# Reading a Binder's Face: Two Helices on a PadR-Type Regulator

## The target and its site

The target is a transcription regulator, a PadR N-terminal domain-containing protein from Candidatus Verstraetearchaeota archaeon; the sequence shown may be one domain of it. PadR-family proteins typically control genes by binding DNA.

Target sequence: MRKASKVDEAALRDKAIAWLRSKGYRVEAGKQLLVSKIDIYAVKDGEKLAVQVLGDAEEYRQGMQVLLAAKAELGDVTCMLLLPTVTQKVREVADKLGIRVIAMDEIGVRESEVAETRLSDTKLKVLAAIYCCEKEGKDAYGYAIWRVLRKSFNMFKDFEDMGNIYRHLDELERMKYIKLTEVTATGKARKIYKLTAKARQLLEEHGMPYVEKIISAGGRG

The site is largely helical. One stretch presents Y60, R61, M64, Q65, L68, A69, K71, A72 and E73, and another presents K89, V93, K96 and L97. Beside them lies a loop with L34 and V35. The surface is thus a greasy strip edged with charge, mostly positive, with E73 as the acidic exception.

The binder is an 88-residue minibinder that meets this site with its helix 1 and helix 3.

Starting binder sequence: MDEEDEFIREFKEIVIALYDLVLEIADSDDHDYKKDPVKELIDIAEDLIRYFERKRDNGNDNSSHQYRRFIAIFRFFEELLEQLFEEE

Here is the predicted structure of the unmutated complex.
């Protein structure tokens, strides 16, 4: 069976939002609850949906965990998990837990519309910079990342270019390639960026030349 | 960070861990449930429910509402475990 079990999650989520809106739902994206954050909260005529969208069908457990916690908090909500593909095992688990699972083709989304795209070279270099900071046991904050990019790739030469770097970081966080952690140390908050497993896998497949270039240039600089 | 913020963070971690256990049980192809560990988790959840019920009953309107949410989370956890445990 040749099927895409891995797609661009953000693109699939945008398609899911459009689909729900076309059915008349009011949609709130990224609803934060006490324990978890729901990708999509949708309401129509008293019907309430909590929807999680995953780009990797093998990660269904994590999506279900979020939905169960949301169900416990919200009570009267229908839990939906949208995946690129749905196996029989996933349907059996979902049935046990009262979760409705939907494959992307069931909402009319074609694989070509959500094909996983390669990140830009700039974003791969940003991820590589964070990777190298972590390998050296050092925190990856905005200034540290900028210094690596400037030194290793001759990019963002002036400090005024920091805004461009923060824009890439924001986009990478929305795409779930990095996580932002705020750490209060010695009385001030610092934003530290850490790679997700998704980002590490992407670097291993497509980003190692950039990692090696940073290492050959002496690391952080 | 004050004590309330730290408590909420720790509470989140506990809830995440408990619901991960529910998924492990549901994801296993009905080999043999670990009945004794599951019963222990249910007992712990019941103790926490009783603890939060006392806090709810002794709290003001704002704190009582929050404790109702905590109770609901643990009751749903119990409901899921009992459902999974009782299926064949």
């Amino acid at each position: 069976m040749r099927k895409a079990s891995k797609v661009d999650e953000a693109a699939l989520r945008d398609k899911a939002i459009a689909w729900l809106r076309s059915k008349g739902y009011r949609v709130e994206a990224g609803k934060q609850l006490l324990v978890s954050k729901i990708d999509i909260y949708a309401v129509k005529d008293g019907e309430k949906l909590a929807v999680q969208v995953l780009g990797d069908a093998e990660e269904y457990r994590q999506g279900m965990q979020v939905l169960l916690a949301a169900k416990a908090e919200l009570g009267d909500v229908t839990c939906m998990l949208l995946l690129p593909t749905v196996t029989q095992k996933v349907r059996e688990v979902a049935d046990k837990l009262g979760i409705r699972v939907i494959a992307m083709d069931e909402i009319g989304v074609r694989e070509s519309e959500v094909a996983e795209t390669r990140l830009s070279d700039t974003k791969l270099k940003v991820l590589a910079a964070i990777y190298c900071c972590e390998k050296e046991g050092k925190d990856a904050y905005g200034y540290a990342i900028w210094r690596v990019l400037r030194k290793s790739f001759n990019m963002f030469k002036d400090f005024e270019d920091m805004g461009n770097i923060y824009r890439h970081l924001d986009e990478l966080e929305r795409m779930k390639y990095i996580k932002l952690t705020e750490v209060t140390a010695t009385g001030k908050a610092r934003k530290i960026y850490k790679l997700t497993a998704k980002a590490r896998q992407l670097l291993e497949e497509h980003g190692m030349p950039y990692v090696e270039k940073i290492i050959s240039a002496g690391g952080r600089g | 960070m004050d004590e309330e913020d730290e408590f909420i963070r720790e509470f989140k971690e506990i809830v995440i861990a408990l619901y991960d256990l529910v998924l492990e049980i549901a994801d296993s192809d009905d080999h043999d449930y670990k009945k004794d560990p599951v019963k222990e988790l249910i007992d712990i959840a019941e103790d926490l429910i009783r603890y939060f019920e006392r806090k709810r009953d002794n709290g003001n309107d704002n704190s009582s509402h929050q404790y109702r949410r905590f109770i609901a989370i643990f009751r749903f956890f119990e409901e899921l475990l009992e459902q999974l445990f009782e299926e064949e």

In the starting model, binder residues I8, F11, K12 and V15 lie along the target's loop, Y19 and L23 cover its helices, and D27 pairs with target R61. From helix 3, R69, F70, I73, F76, L80 and L84 complete the face. Structures and changes in binding alike are computed here; none has been measured. Each design is compared with the running best, and its mutations are kept only if it comes out ahead.

## The aromatic on helix 3

Q: Binder F76 sits on helix 3, over target L68, K71 and A72. What does F76V do?

A: It comes out behind in the prediction, and F76 stays. The phenylalanine touches all three target residues, while V76 keeps only A72. A likely reason is size: valine is too small to cover the same nonpolar surface.

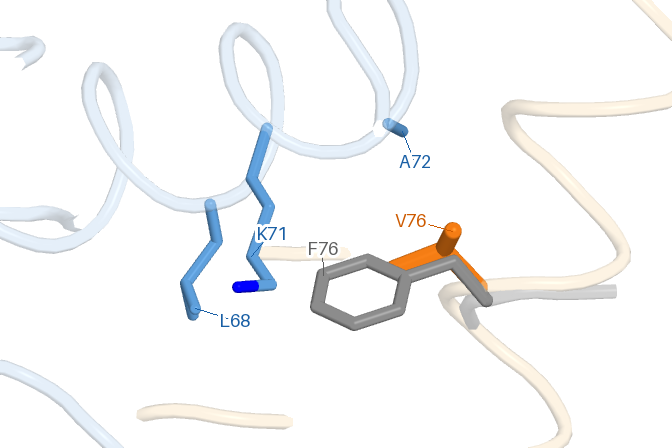
Close-up of F76V, with the old side chain gray, the new one orange, and target residues L68, K71 and A72 blue. Dashes in these pictures mark polar contacts in a single prediction; a bond that most other predictions lack is treated as absent in the text.

## The end of helix 1

Q: Near the end of helix 1, A26 lies against target L97 and D27 faces Y60 and R61. What happens with A26Q and D27E together?

A: Computed binding goes down, so neither mutation is kept. E27 still hydrogen-bonds to Y60 and pairs with R61, but the backbone hydrogen bonds from binder residues 26 and 27 to target K96 and K89 are gone. Q26 now rests on K96 instead of L97. Losing those backbone bonds may explain the drop, though the pair cannot say which mutation is responsible.

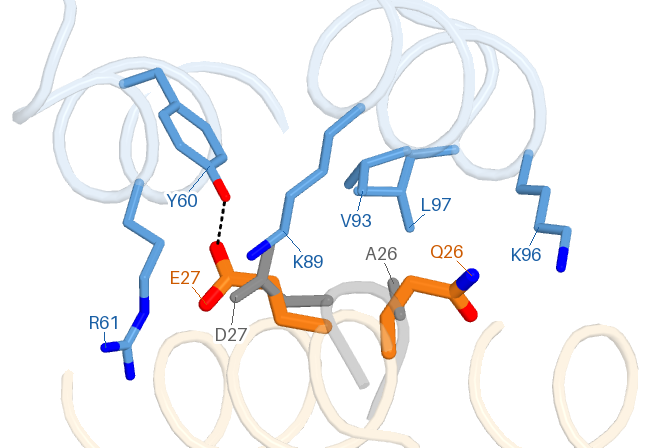
Close-up of A26Q and D27E, with target residues Y60, R61, K89, V93, K96 and L97.

Q: What about a gentler change at the same place, A26S, joined by I73V on helix 3, where I73 touches target A72 and E73?

A: This design is expected to be a weaker binder, and the running best is unchanged. The model does not settle on a reliable placement, so the new contacts cannot be read. Serine adds polarity beside L97 and valine trims a nonpolar side chain; either could contribute, and the design does not separate them.

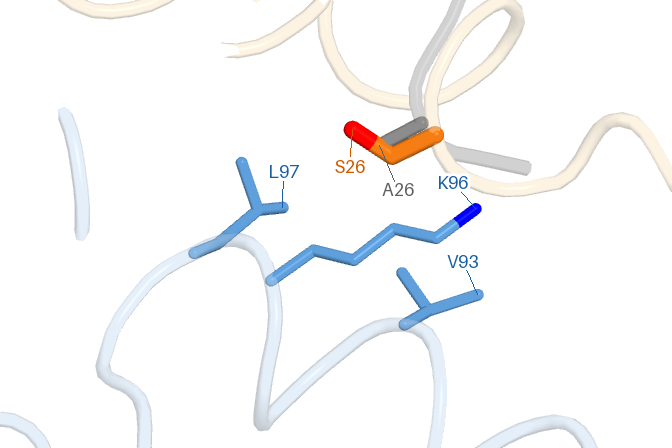
Close-up of A26S, with target residues V93, K96 and L97.

## The middle of helix 1

Q: K12 lies on helix 1 with its side chain against target V35, in the loop. Does K12Y suit that spot?

A: Predicted affinity falls sharply, and K12 remains. No dependable arrangement emerges for Y12, so its contacts are unknown. The inference is that lysine's long, flexible, positively charged chain suits this place better than a rigid ring.

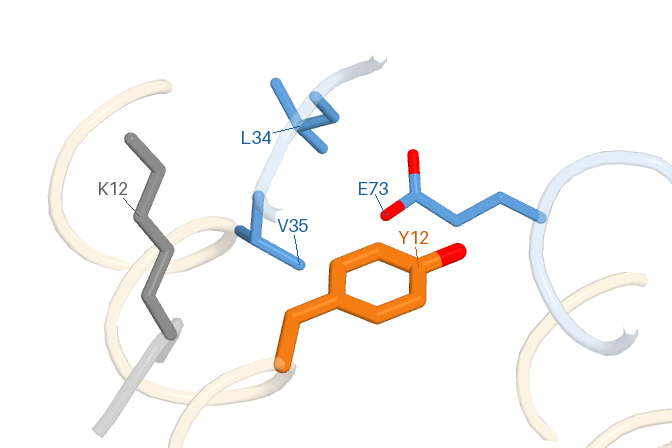
Close-up of K12Y, with target residues L34, V35 and E73.

Q: Then what of K12D, which reverses the charge, combined with V22A further along helix 1, at the margin of target L68 and L97?

A: The pair is predicted to diminish binding, and it is dropped. Again the model gives no contacts to trust. Aspartate lacks lysine's length as well as its positive charge, and alanine offers less nonpolar surface than valine, but the blame cannot be divided between them.

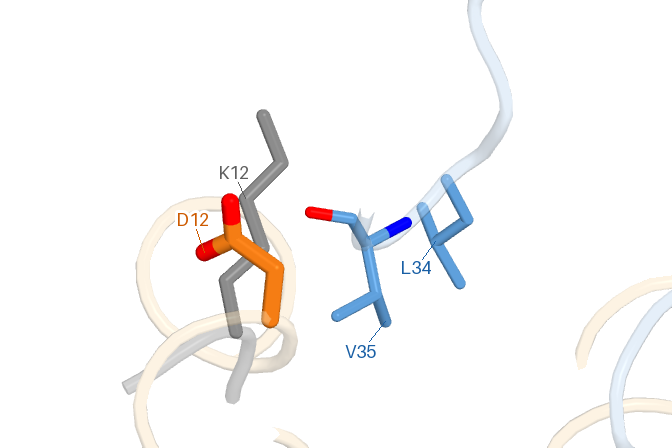
Close-up of K12D laid onto the earlier design's pose, with target residues L34 and V35.

Q: V22 only grazes L68 and L97. Does V22S, tried alone, matter?

A: It does: the design comes out behind the running best in the prediction, and V22 is retained. The new interface is too uncertain to describe. Serine is smaller and more polar than valine, which plausibly makes it a poorer neighbour for two leucines.

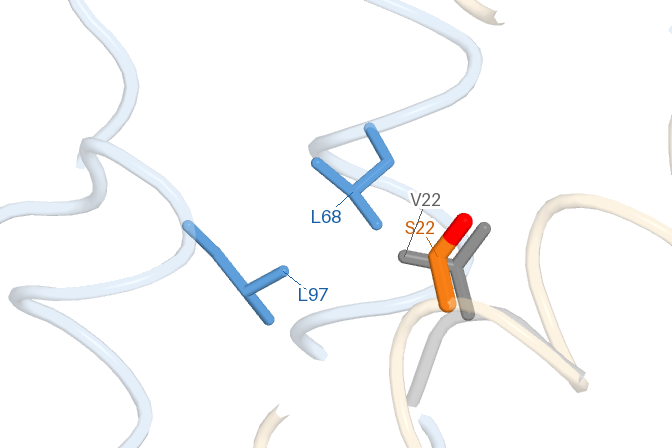
Close-up of V22S, with target residues L68 and L97.

Q: V15, also on helix 1, touches target V35. Can the longer V15M do the same job?

A: Computed binding goes down by a large margin, so V15 stays. How M15 would sit is unresolved. Methionine is nonpolar too, so greasiness alone is evidently not enough; its extra length may be hard to fit here.

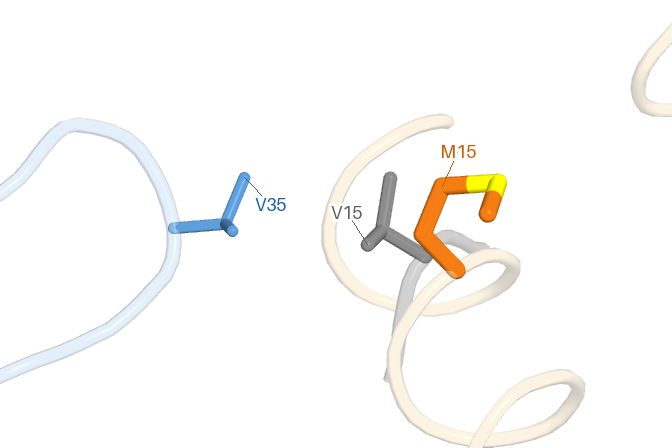
Close-up of V15M, with target residue V35.

Q: D20 sits on helix 1 at the edge of target Q65, with only slight contact. What does D20N change?

A: It is predicted to boost binding, and N20 joins the running best. The modelled contact is no closer than before, so the contacts don't account for the gain. What does change is charge: asparagine is neutral, and perhaps a negative charge was of no use beside the uncharged Q65.

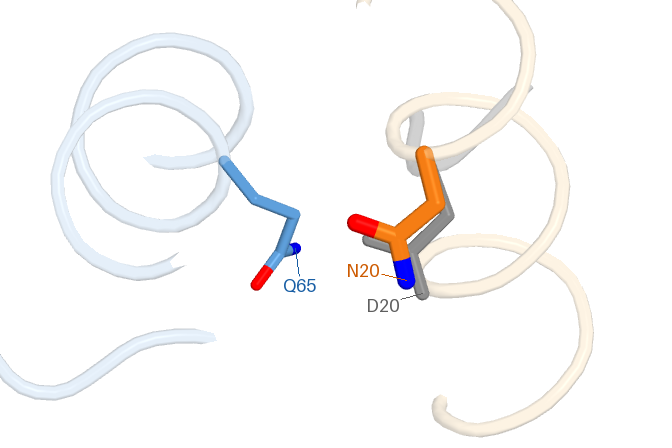
Close-up of D20N, with target residue Q65.

## Along helix 3

Q: L84 lies towards the end of helix 3, against target K96 and L97. Would L84W cover more?

A: No; it is expected to be a much weaker binder, and L84 is kept. W84 holds on to L97 but loses K96. Elsewhere, K12's side chain gains a hydrogen bond to the backbone of L34, while I8 and F11 lose their hold on the loop. Tryptophan's bulk probably disturbs the fit between the two surfaces.

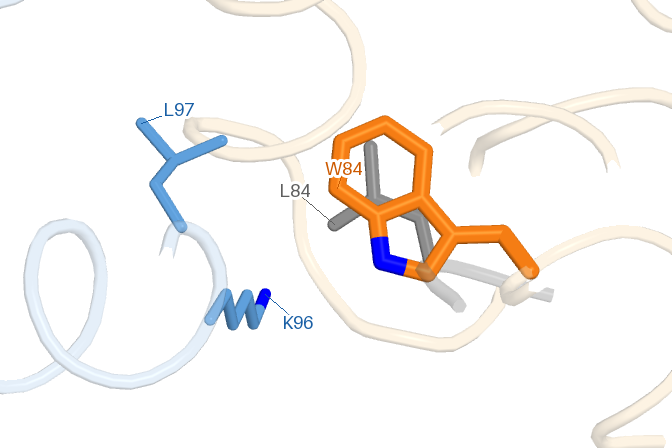
Close-up of L84W, with target residues K96 and L97.

Q: R69, on helix 3, rests on target L34 and forms a salt bridge with E73. What follows from R69T, which gives that salt bridge up?

A: Predicted affinity rises, and T69 is carried forward. T69 still touches both L34 and E73, and Y19 gains contact with A69, although I8, V15 and I73 each lose one. The inference is that a compact side chain suits this spot and the salt bridge was worth little.

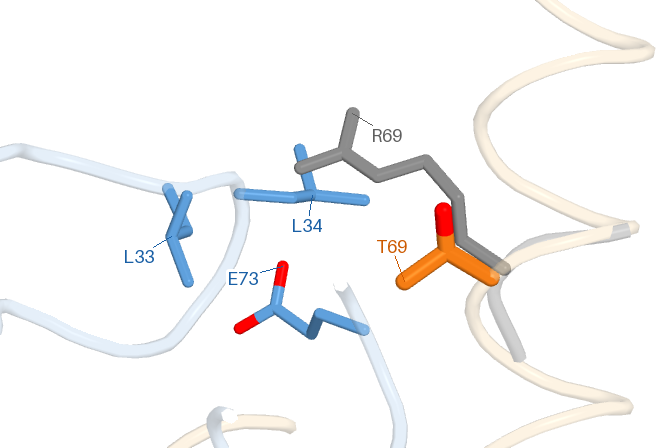
Close-up of R69T, with target residues L33, L34 and E73.

Q: Now T69 can be enlarged with T69M, alongside L80F, where L80 touches target L68. Does added nonpolar bulk help?

A: The design falls far behind in the prediction, and both mutations are discarded. With no trustworthy placement, the contacts offer no explanation. Both new side chains are larger, so crowding is possible, but either one might be at fault.

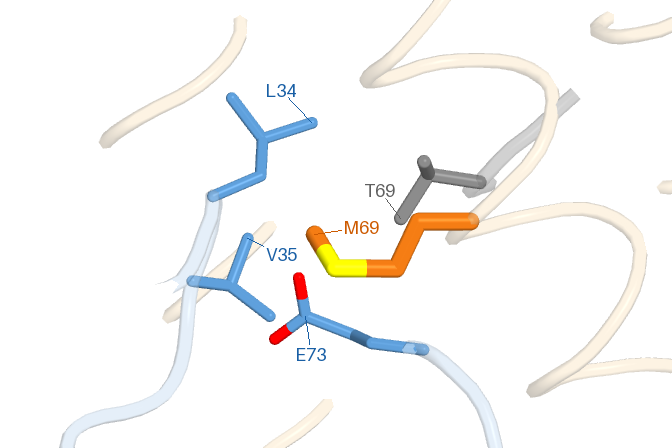
Close-up of T69M laid onto the earlier design's pose, with target residues L34, V35 and E73.

Q: F76 returns, this time as F76W, with E87F near the end of helix 3, where E87 has no lasting contact with the target. Which way does binding go?

A: Neither way: predicted binding is about level, and the running best stands. W76 keeps K71 and A72, and its side chain hydrogen-bonds to the backbone of L68. F87 finds no lasting partner on the target. A large aromatic at 76 appears to be tolerated in either form.

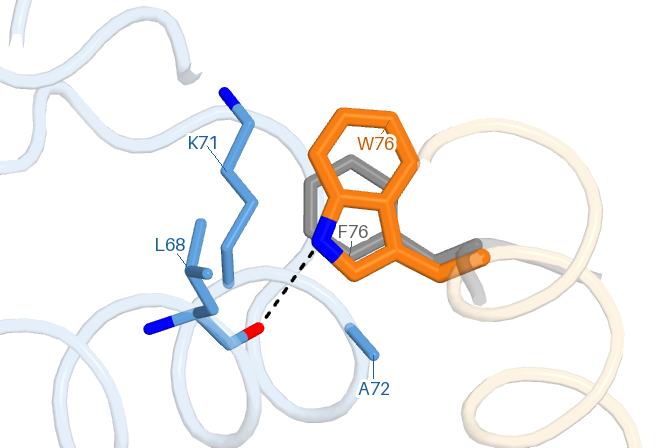
Close-up of F76W, with target residues L68, K71 and A72.

## Both helices across the site

Q: On helix 1, I8 skims target L34 and L23 covers R61, M64 and L97. What if both are trimmed, I8V with L23V?

A: The design comes out ahead in the prediction, and both valines are kept. V8 now rests firmly on L34, and V23 exchanges L97 for Q65. V15, N20 and A26 gain contacts, while F11, I16 and L84 lose some. Slimmer side chains may let helix 1 sit better, but the gain belongs to the pair.

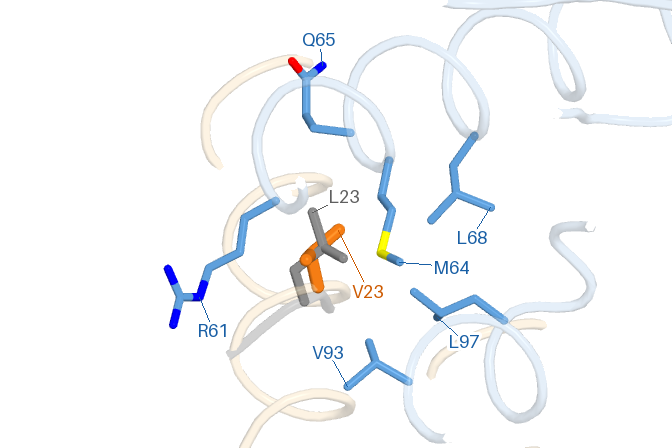
Close-up of L23V, with target residues R61, M64, Q65, L68, V93 and L97.

Q: In this new setting, what does F76W do alone?

A: Computed binding is essentially unchanged, so F76 stays. The tryptophan again trades its packing on L68 for a hydrogen bond to that residue's backbone, and Y19 gains Q65. These differences seem to bring no net advantage.

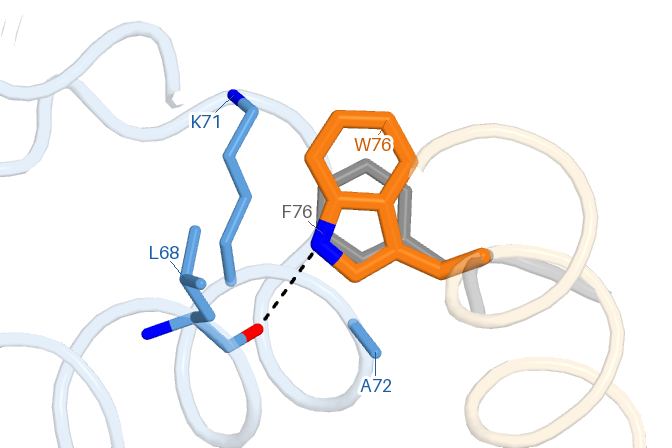
Close-up of F76W, with target residues L68, K71 and A72.

Q: D2 is in the loop before helix 1, and F11 no longer has a lasting target contact. Do D2S and F11V matter?

A: The prediction barely moves, and neither is adopted. Neither position touches the target before or after, which fits the flat result. K12 does gain contact with L34, including a side-chain hydrogen bond to its backbone, without visible benefit.

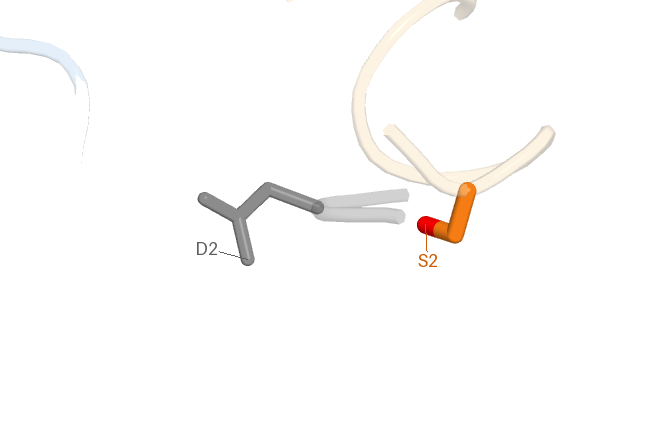
Close-up of D2S, with the old binder laid onto the new pose and no target residue near enough to be drawn.

Q: Y19, on helix 1, lies across target L68 and A69. What remains after Y19G?

A: Less: the design is predicted to bind more weakly, and Y19 is kept. G19 merely skims Q65 and L68. F77 picks up L68, but Q66 lets go of L34. Glycine has no side chain to replace the ring's nonpolar cover, the likely reason for the loss.

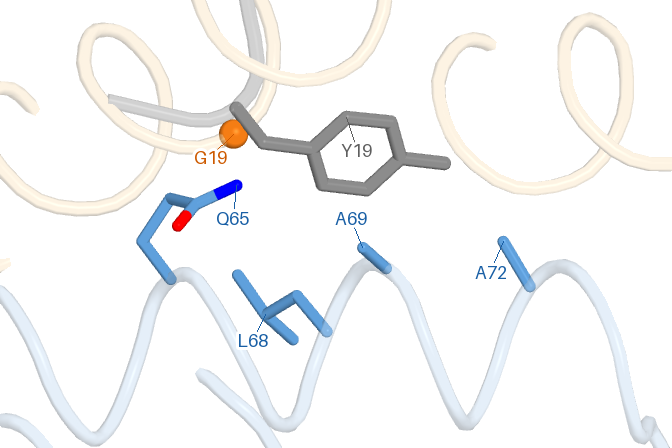
Close-up of Y19G, with target residues Q65, L68, A69 and A72.

The overall best is therefore the starting binder with D20N, R69T, I8V and L23V. It is predicted to bind far better than the start.

Final binder sequence: MDEEDEFVREFKEIVIALYNLVVEIADSDDHDYKKDPVKELIDIAEDLIRYFERKRDNGNDNSSHQYRTFIAIFRFFEELLEQLFEEE

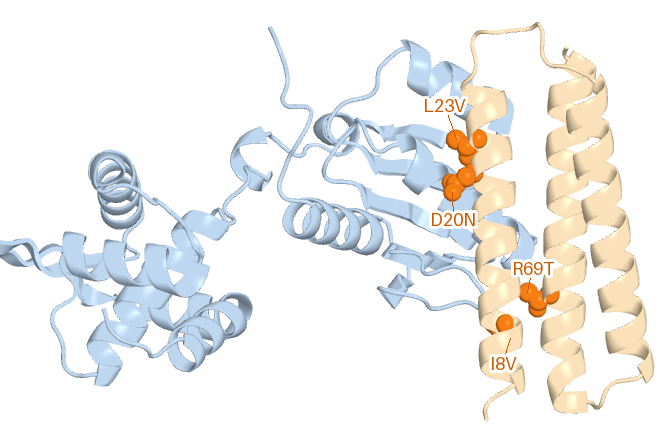
The whole final complex, with the target pale blue, the binder pale orange, and the side chains that differ from the start shown as orange spheres.

## What this target wants from a binder

The predictions favor an aromatic over the target's L68 strip. At 76, phenylalanine and tryptophan are about equal and valine is worse; at 19, tyrosine beats glycine.

Along helix 1, they favor compact nonpolar side chains: valine at 15 over methionine, valine at 22 over serine, and valines at 8 and 23, though those two are tested only as a pair. Lysine at 12 is the choice beside the loop; tyrosine does much worse, and aspartate also fails, in company with V22A.

Near target Q65, neutral asparagine at 20 is preferred to aspartate. Facing L34 and E73, small threonine at 69 outdoes arginine, so a salt bridge is not always worth keeping. Methionine there fares badly, but only alongside L80F.

At the end of helix 1, keep A26 and D27. In the final model they hold backbone hydrogen bonds to K96 and K89, and D27 also pairs with R61 and K89. Both designs that alter A26 lose ground, though each carries a second mutation.

Above all, avoid assuming that bigger is better: L84W is strongly disfavored. Whether any of these designs truly binds remains unknown.